A nanobody against a DUF6894 family protein

The surface covered by the binder lay on a DUF6894 family protein from Alphaproteobacteria. It comprised short stretches of strand, a long loop mixing acidic and hydrophobic residues, and a neighbouring helix bearing charges of both signs.

The target sequence, possibly a single domain of the protein, was: MPRFFMHLVDGVDRILDPEGVEMPREAVEGYALRCARDCIAGDVRRGDIDFSYRIEVRDEADRLVHRLEFKDAVTIMTAPRVRPGTASSRSG

The starting nanobody was: QVQLQESGGGLVQAGGSLRLSCAASGRTVSKRPMGWFRQAPGKEREFVATIYSISGSSYYTDSVKGRFTISRDNAKNTVYLQMNSLKPDDTAVYYCAATGRGVSTLTSASDVDYWGQGTQVTVSS

In silico complex, binder last:
Amino acid sequence: MPRFFMHLVDGVDRILDPEGVEMPREAVEGYALRCARDCIAGDVRRGDIDFSYRIEVRDEADRLVHRLEFKDAVTIMTAPRVRPGTASSRSG
Amino acid sequence: QVQLQESGGGLVQAGGSLRLSCAASGRTVSKRPMGWFRQAPGKEREFVATIYSISGSSYYTDSVKGRFTISRDNAKNTVYLQMNSLKPDDTAVYYCAATGRGVSTLTSASDVDYWGQGTQVTVSS
């Protein structure tokens, strides 16, 4: 099973994944997304959102396999939505 | 400001199990490695295990591999050490440890910025 290292990088620190995690290559992107969302959820519980982080996934040869910016891990919705008219749902 | 509180220590027979907990309070850096060290009587504080909060990856000193499992609940800011197949040589005060800012690893006592007060584990033969 290949091993991948999920390093966390921000504007101040580089936090290295010292052991890595064994997984099939096709699981890497989904796993990185989960890791990023867990971090963001923790930040939200503390009252902030910090998109300055990214996860850099590297293989055992230290080659960059995947990069995930935290801002790309979630969707921010701030504008009110306008519902479609209810008359069409009733006539249909 | 940052406080680490260990619990779960005690007296257990060889071959038995214990589960240690370390609750972090205050402004703990939730993305930093956390881990466990131990100090036996007359010995230096030695590395036991660490967990990387982002991926959940972990690594262990050789003498505990296969017997101890470290885990982390990021929502509770709590780290656990499940200790199975305990041996008398595992008798020590177990300390929770965490790093501060900078490039972070947690495999030496010199890497540690925050220590807990320790919890005694005693394994009888």

Both chains are numbered sequentially, without an antibody numbering scheme. All structures and effects on binding were computed, not measured. Each mutant was compared with the parent, meaning the best design up to that point. The first parent could not be placed on the target with confidence.

The predicted binding call for Ser30 to Ile with Arg32 to Leu was no change. These substitutions replaced polar side chains in the nanobody's CDR1 with hydrophobic ones. Neither mutant nor parent had a reliable position on the target, so there were no contacts to interpret, and the parent was kept.

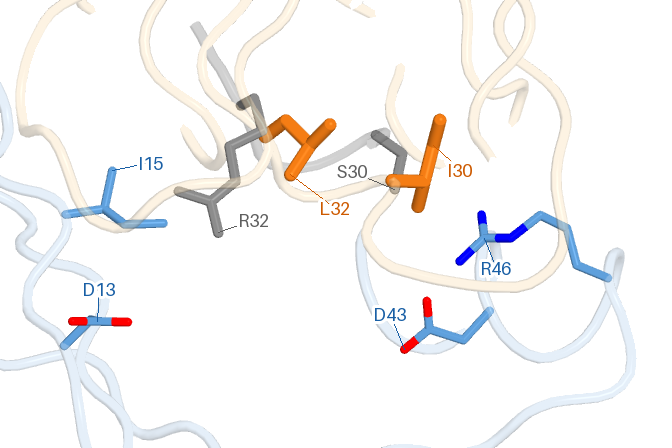
Ser30 to Ile and Arg32 to Leu near target Asp13, Ile15, Asp43 and Arg46, with old side chains gray, new ones orange and target residues blue. Throughout, dashed lines are the polar contacts of just the one model drawn; a bond that most other predictions lack is treated as absent in the text.

Against the parent, Tyr52 to Ser with Ser57 to Arg was predicted to lose on binding. CDR2 gave up an aromatic ring and acquired a long, positive side chain. The placement remained uncertain, leaving the cause unresolved, and the pair was dropped.

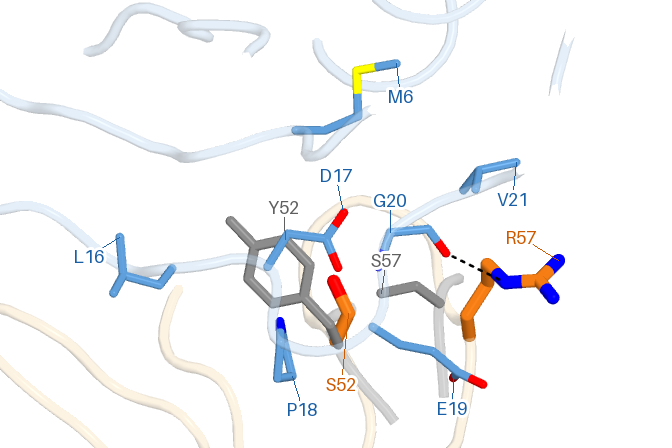
Tyr52 to Ser and Ser57 to Arg, with target Met6 and Leu16 through Val21.

Changing Arg32 to Asp and Ser57 to Gly hurt predicted binding. One substitution reversed a charge in CDR1 and the other removed a side chain from CDR2. Again no dependable complex emerged to explain the result, and neither was retained.

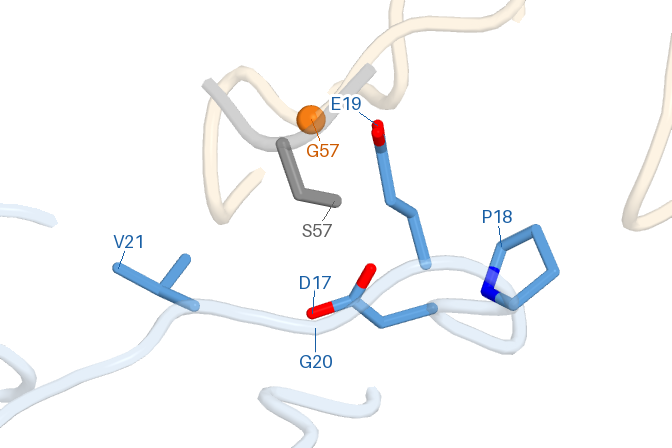
Ser57 to Gly, with target Asp17 through Val21.

For Ser58 to Ala, the computed call was no change. The complex could now be modelled, with this CDR2 alanine just grazing the target's Glu19, but removing the hydroxyl brought no clear advantage and the parent stood.

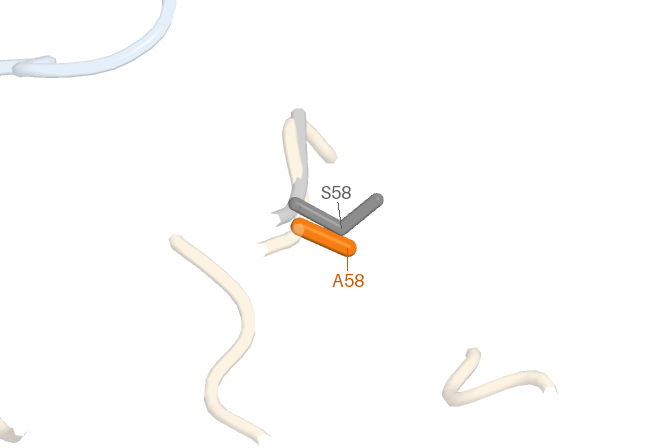
Ser58 to Ala, with no target residue close enough to be drawn.

Ser58 to Ala together with Leu106 to Ile likely won on binding against the parent. Ala58 again brushed the target's Glu19, while Ile106 in CDR3 made no lasting contact. Since Ala58 alone had tied, the gain appeared to require Ile106, whose branching near the backbone may have influenced the loop's shape. This mutant became the parent.

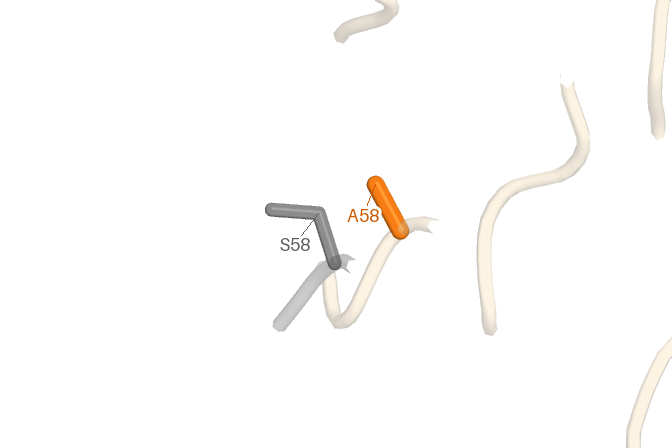
Ser58 to Ala, with no target residue within drawing range.

The combination of Ala58 to Thr and Val103 to Thr weakened modelled binding. In the parent, Ala58 lay at the edge of the target's Glu19 and Val103, in CDR3, lightly met its Ile15. The mutant lost its defined placement and was discarded. Such slight contacts did little to explain the loss, although a hydroxyl might have suited the hydrophobic Ile15 poorly.

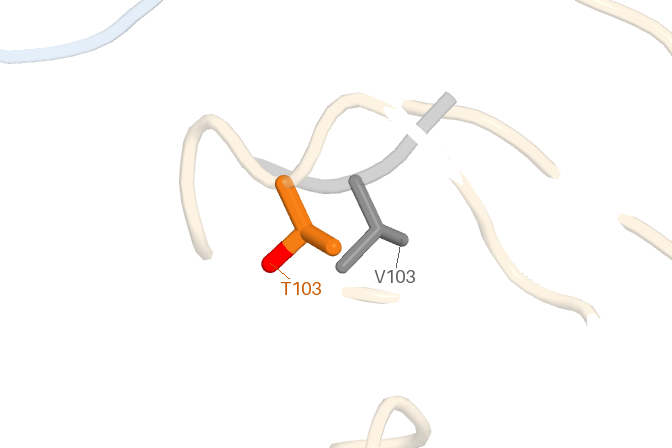
Val103 to Thr, with no target residue near enough to be shown.

The predicted call for Tyr52 to Lys with Tyr59 to Ser was a large loss. In the parent's CDR2, Tyr52 hydrogen-bonded to the target backbone at Met6, Leu8 and Ile15 and lay along Ile15, Leu16, Asp17 and Pro18. Tyr59 rested against the target's Pro18 and Glu19. Without these rings no reliable complex formed, and the parent was kept. A flexible, charged lysine was probably a poor substitute for a side chain that combined a flat surface with hydrogen bonding.

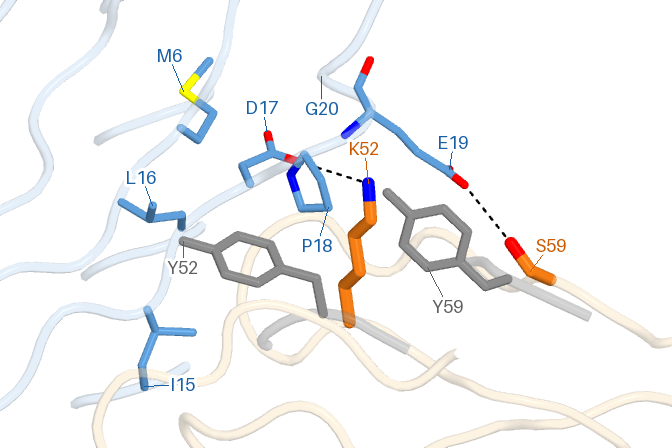
Tyr52 to Lys and Tyr59 to Ser, with target Met6 and Ile15 through Gly20.

Set against the parent, Tyr52 to Lys with Tyr59 to Thr was expected to lose heavily on binding. The same tyrosine contacts were forfeited and the placement again became uncertain. Threonine's extra methyl group offered no rescue. Both mutants removed both rings, so the cost of each could not be separated, and this one was also dropped.

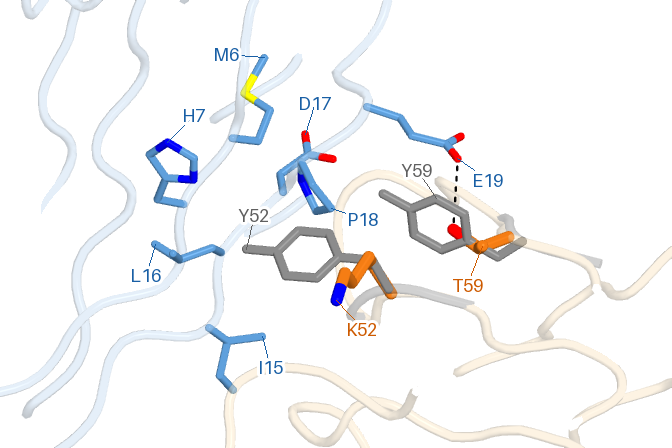
Tyr52 to Lys and Tyr59 to Thr, with target Met6, His7 and Ile15 through Glu19.

Substituting Ser55 to Gln and Tyr59 to Arg, both in CDR2, hurt predicted binding. Gln55 kept the serine's hydrogen bond to the target's Asp17 and lay against Val21 and Tyr31, but gave up the Met6 contact and a backbone hydrogen bond to Tyr31. Arg59 held nothing steadily, despite the acidic Glu19 that the tyrosine had touched. The nanobody's Ile54 and Gly102 gained contacts, while its Ser104 and Thr105 let go of the target's Leu16 and Pro18. A looser hold on that loop may have explained the loss, and the pair was not kept.

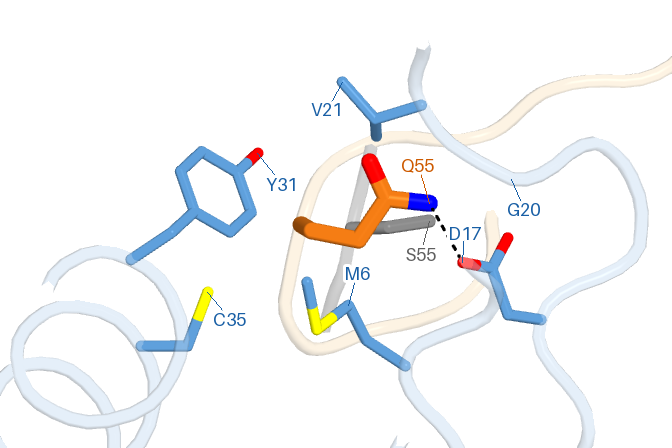
Ser55 to Gln, with target Met6, Asp17, Gly20, Val21, Tyr31 and Cys35.

For Arg32 to Leu with Thr105 to Ala, the modelled call was a large loss. Arg32 had formed a salt bridge with the target's Asp13, hydrogen-bonded to its Tyr53 and leaned on its Ile15, while Thr105 in CDR3 had met its Pro18. Leucine could supply neither polar interaction, and alanine offered less surface. The mutant could not be confidently placed and was set aside, with neither substitution singled out as the cause.

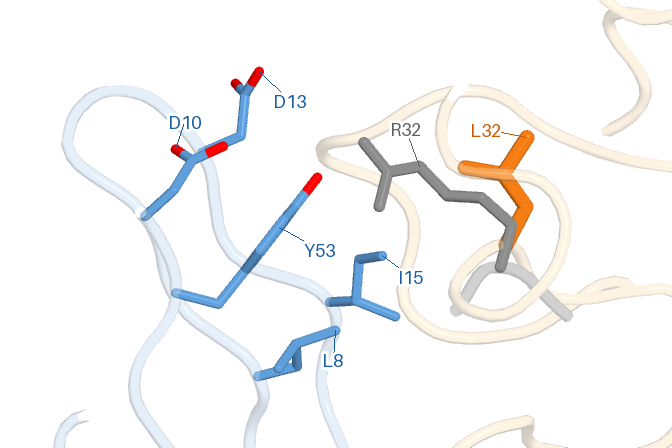
Arg32 to Leu, with target Leu8, Asp10, Asp13, Ile15 and Tyr53.

Compared with the parent, Ile54 to Trp with Gly102 to Ile likely lost on binding by a wide margin. Ile54 in CDR2 had nestled among the target's Leu8, Cys35 and Ile55, and Gly102 in CDR3 had skimmed its Asp13 and Ile15. Both replacements added bulk, so crowding was a plausible reason why no defined complex survived. Neither was carried forward.

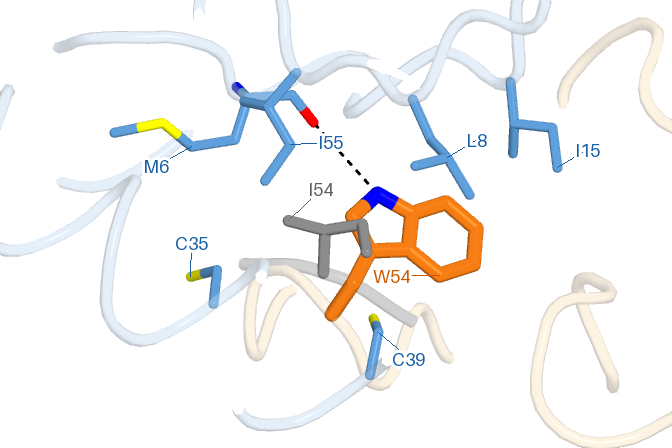
Ile54 to Trp, with target Met6, Leu8, Ile15, Cys35, Cys39 and Ile55.

The change of Thr99 to Ala greatly helped predicted binding. Neither side chain at this CDR3 position made steady contact with the target, so the effect was presumably indirect, perhaps a resettling of the loops. The nanobody's Tyr52 gained a hydrogen bond to the backbone of the target's Asp17, Ile54 reached Met6, and Ser55 met Tyr31. Meanwhile Arg32 lost its contacts with the target's Asp13, Ile15 and Tyr53, which were evidently dispensable in this arrangement. The mutant became the parent.

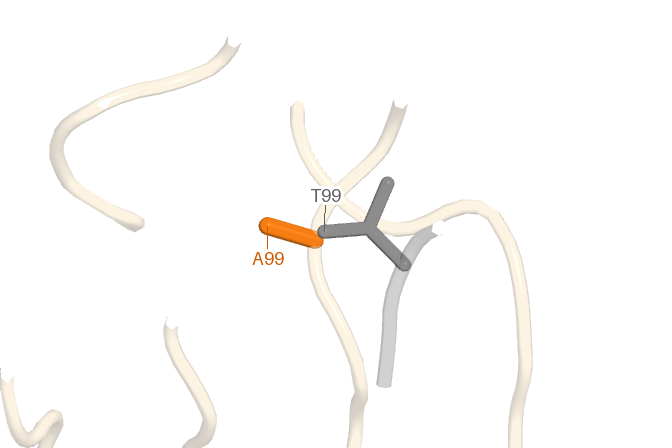
Thr99 to Ala, with no target residue close enough to be drawn.

The computed call for Gly56 to Pro with Tyr59 to Phe was a gain. In CDR2, Pro56 lightly touched the target's Val21 as well as the Tyr31 that glycine had brushed. Phe59 kept a ring against the target's Pro18 and also met Glu19. Elsewhere the nanobody's Arg27 formed a salt bridge with the target's Asp50 and Ser57 settled against Pro18 and Glu19, though Ser55 left Tyr31. Proline may have stiffened the loop, and the tyrosine hydroxyl seemed unnecessary, but the two effects were not separated. Both substitutions were kept.

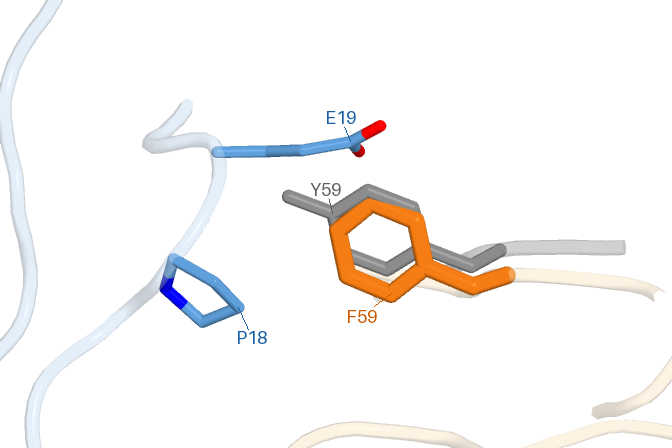
Tyr59 to Phe, with target Pro18 and Glu19.

Against this parent, Arg101 to Ile was predicted to lose badly on binding. The CDR3 arginine had made salt bridges with the target's Asp10 and Asp13, whereas isoleucine only grazed Asp13 and Tyr53. Contacts between CDR1 and the target's helix also rearranged. The likeliest cause was that the acidic patch had lost its positive partner, and the arginine was retained.

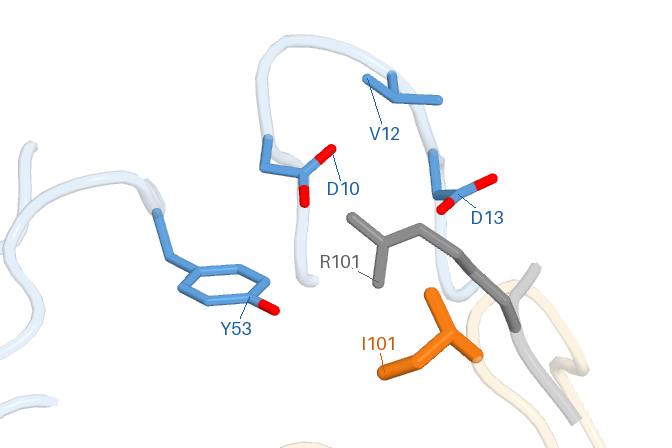
Arg101 to Ile, with target Asp10, Val12, Asp13 and Tyr53.

Changing Ser57 to His hurt modelled binding. The serine had hydrogen-bonded to the target's Asp17 and lain against Pro18 and Glu19. Histidine reached farther along the loop, hydrogen-bonding to Glu19 and the Gly20 backbone and touching Val21. The nanobody's Lys31 and Arg101 gained contacts, but its Tyr52 came away from the target's Met6. The new interactions apparently failed to repay those lost around Asp17, Pro18 and Met6, and the serine stayed.

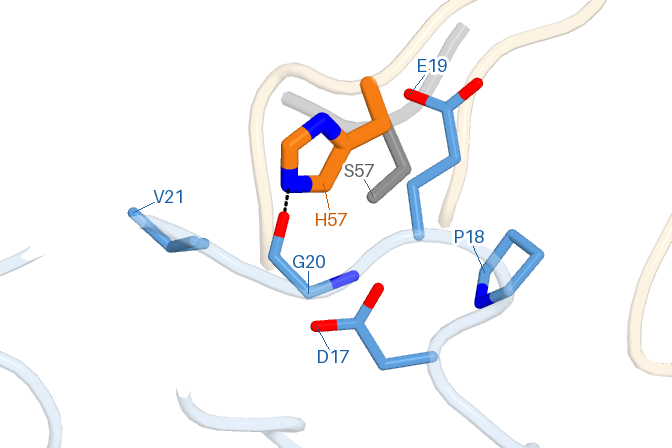
Ser57 to His, with target Asp17 through Val21.

The predicted call for Gly26 to Val with Ser53 to Ala was a gain. Val26 in CDR1 only brushed the target's Arg46, and Ala53 in CDR2 only brushed its Leu8 and Ile15, much as their predecessors had. The nanobody's Ser55 lost its hydrogen bond to the target's Asp17, and Ser57 and Phe59 withdrew from Glu19. These contacts did not explain the improvement, although alanine may have suited its hydrophobic neighbours better than serine. Both substitutions were kept.

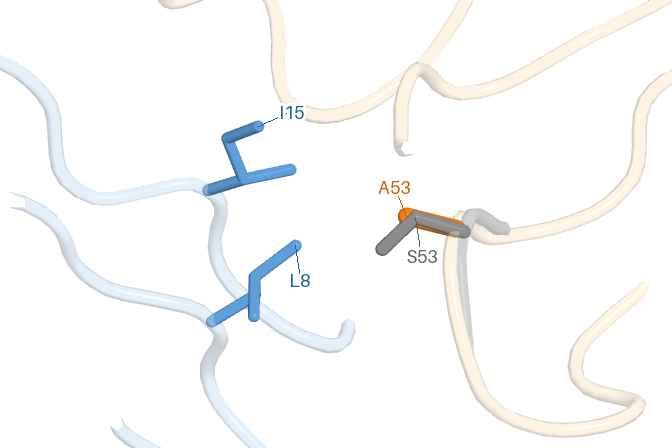
Ser53 to Ala, with target Leu8 and Ile15.

That mutant was the best design overall, with a confidently modelled interface and much better predicted binding than the start. It carried Val26, Ala53, Pro56, Ala58, Phe59, Ala99 and Ile106.

Its sequence was: QVQLQESGGGLVQAGGSLRLSCAASVRTVSKRPMGWFRQAPGKEREFVATIYAISPSAFYTDSVKGRFTISRDNAKNTVYLQMNSLKPDDTAVYYCAAAGRGVSTITSASDVDYWGQGTQVTVSS

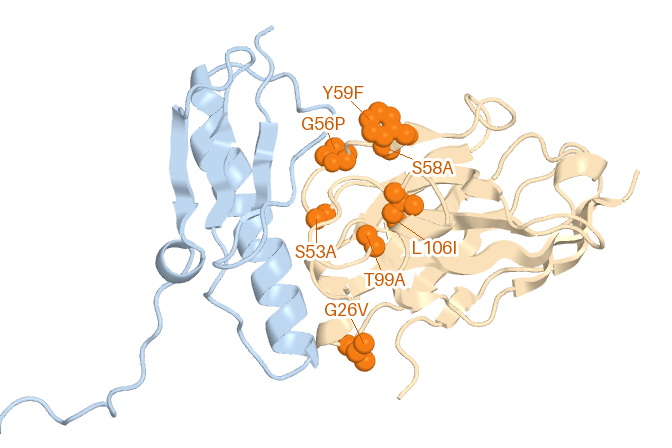
The final complex, with the target pale blue, the nanobody pale orange and side chains that differ from the start as orange spheres.

Taken together, the predictions favored a binder that gripped the target's strand and loop from Met6 to Pro18. This meant a tyrosine at nanobody position 52 to cover the loop and hydrogen-bond to its backbone, a medium-sized hydrophobic residue at 54 against Met6, Leu8 and Ile55, a small hydrogen-bonding residue at 57 for Asp17, and an aromatic ring at 59 over Pro18. The nanobody's Pro33 and Ser104 added contacts with the target's Ile15 and Leu16.

Around this core, the models favored positive side chains facing the target's acids: above all Arg101 at Asp13, along with Arg27 at Asp50 and Lys31 at Asp43. The nanobody's Ser30 and framework residues Asn74, Ala75 and Asn77 held the target's helix between Asp38 and Arg46, although their importance was not isolated. Away from direct contact, alanine at 99 and isoleucine at 106 were preferred. The predictions counted against removing the charge at 101, placing histidine at 57, stripping out both CDR2 rings, or enlarging positions 54 and 102 together.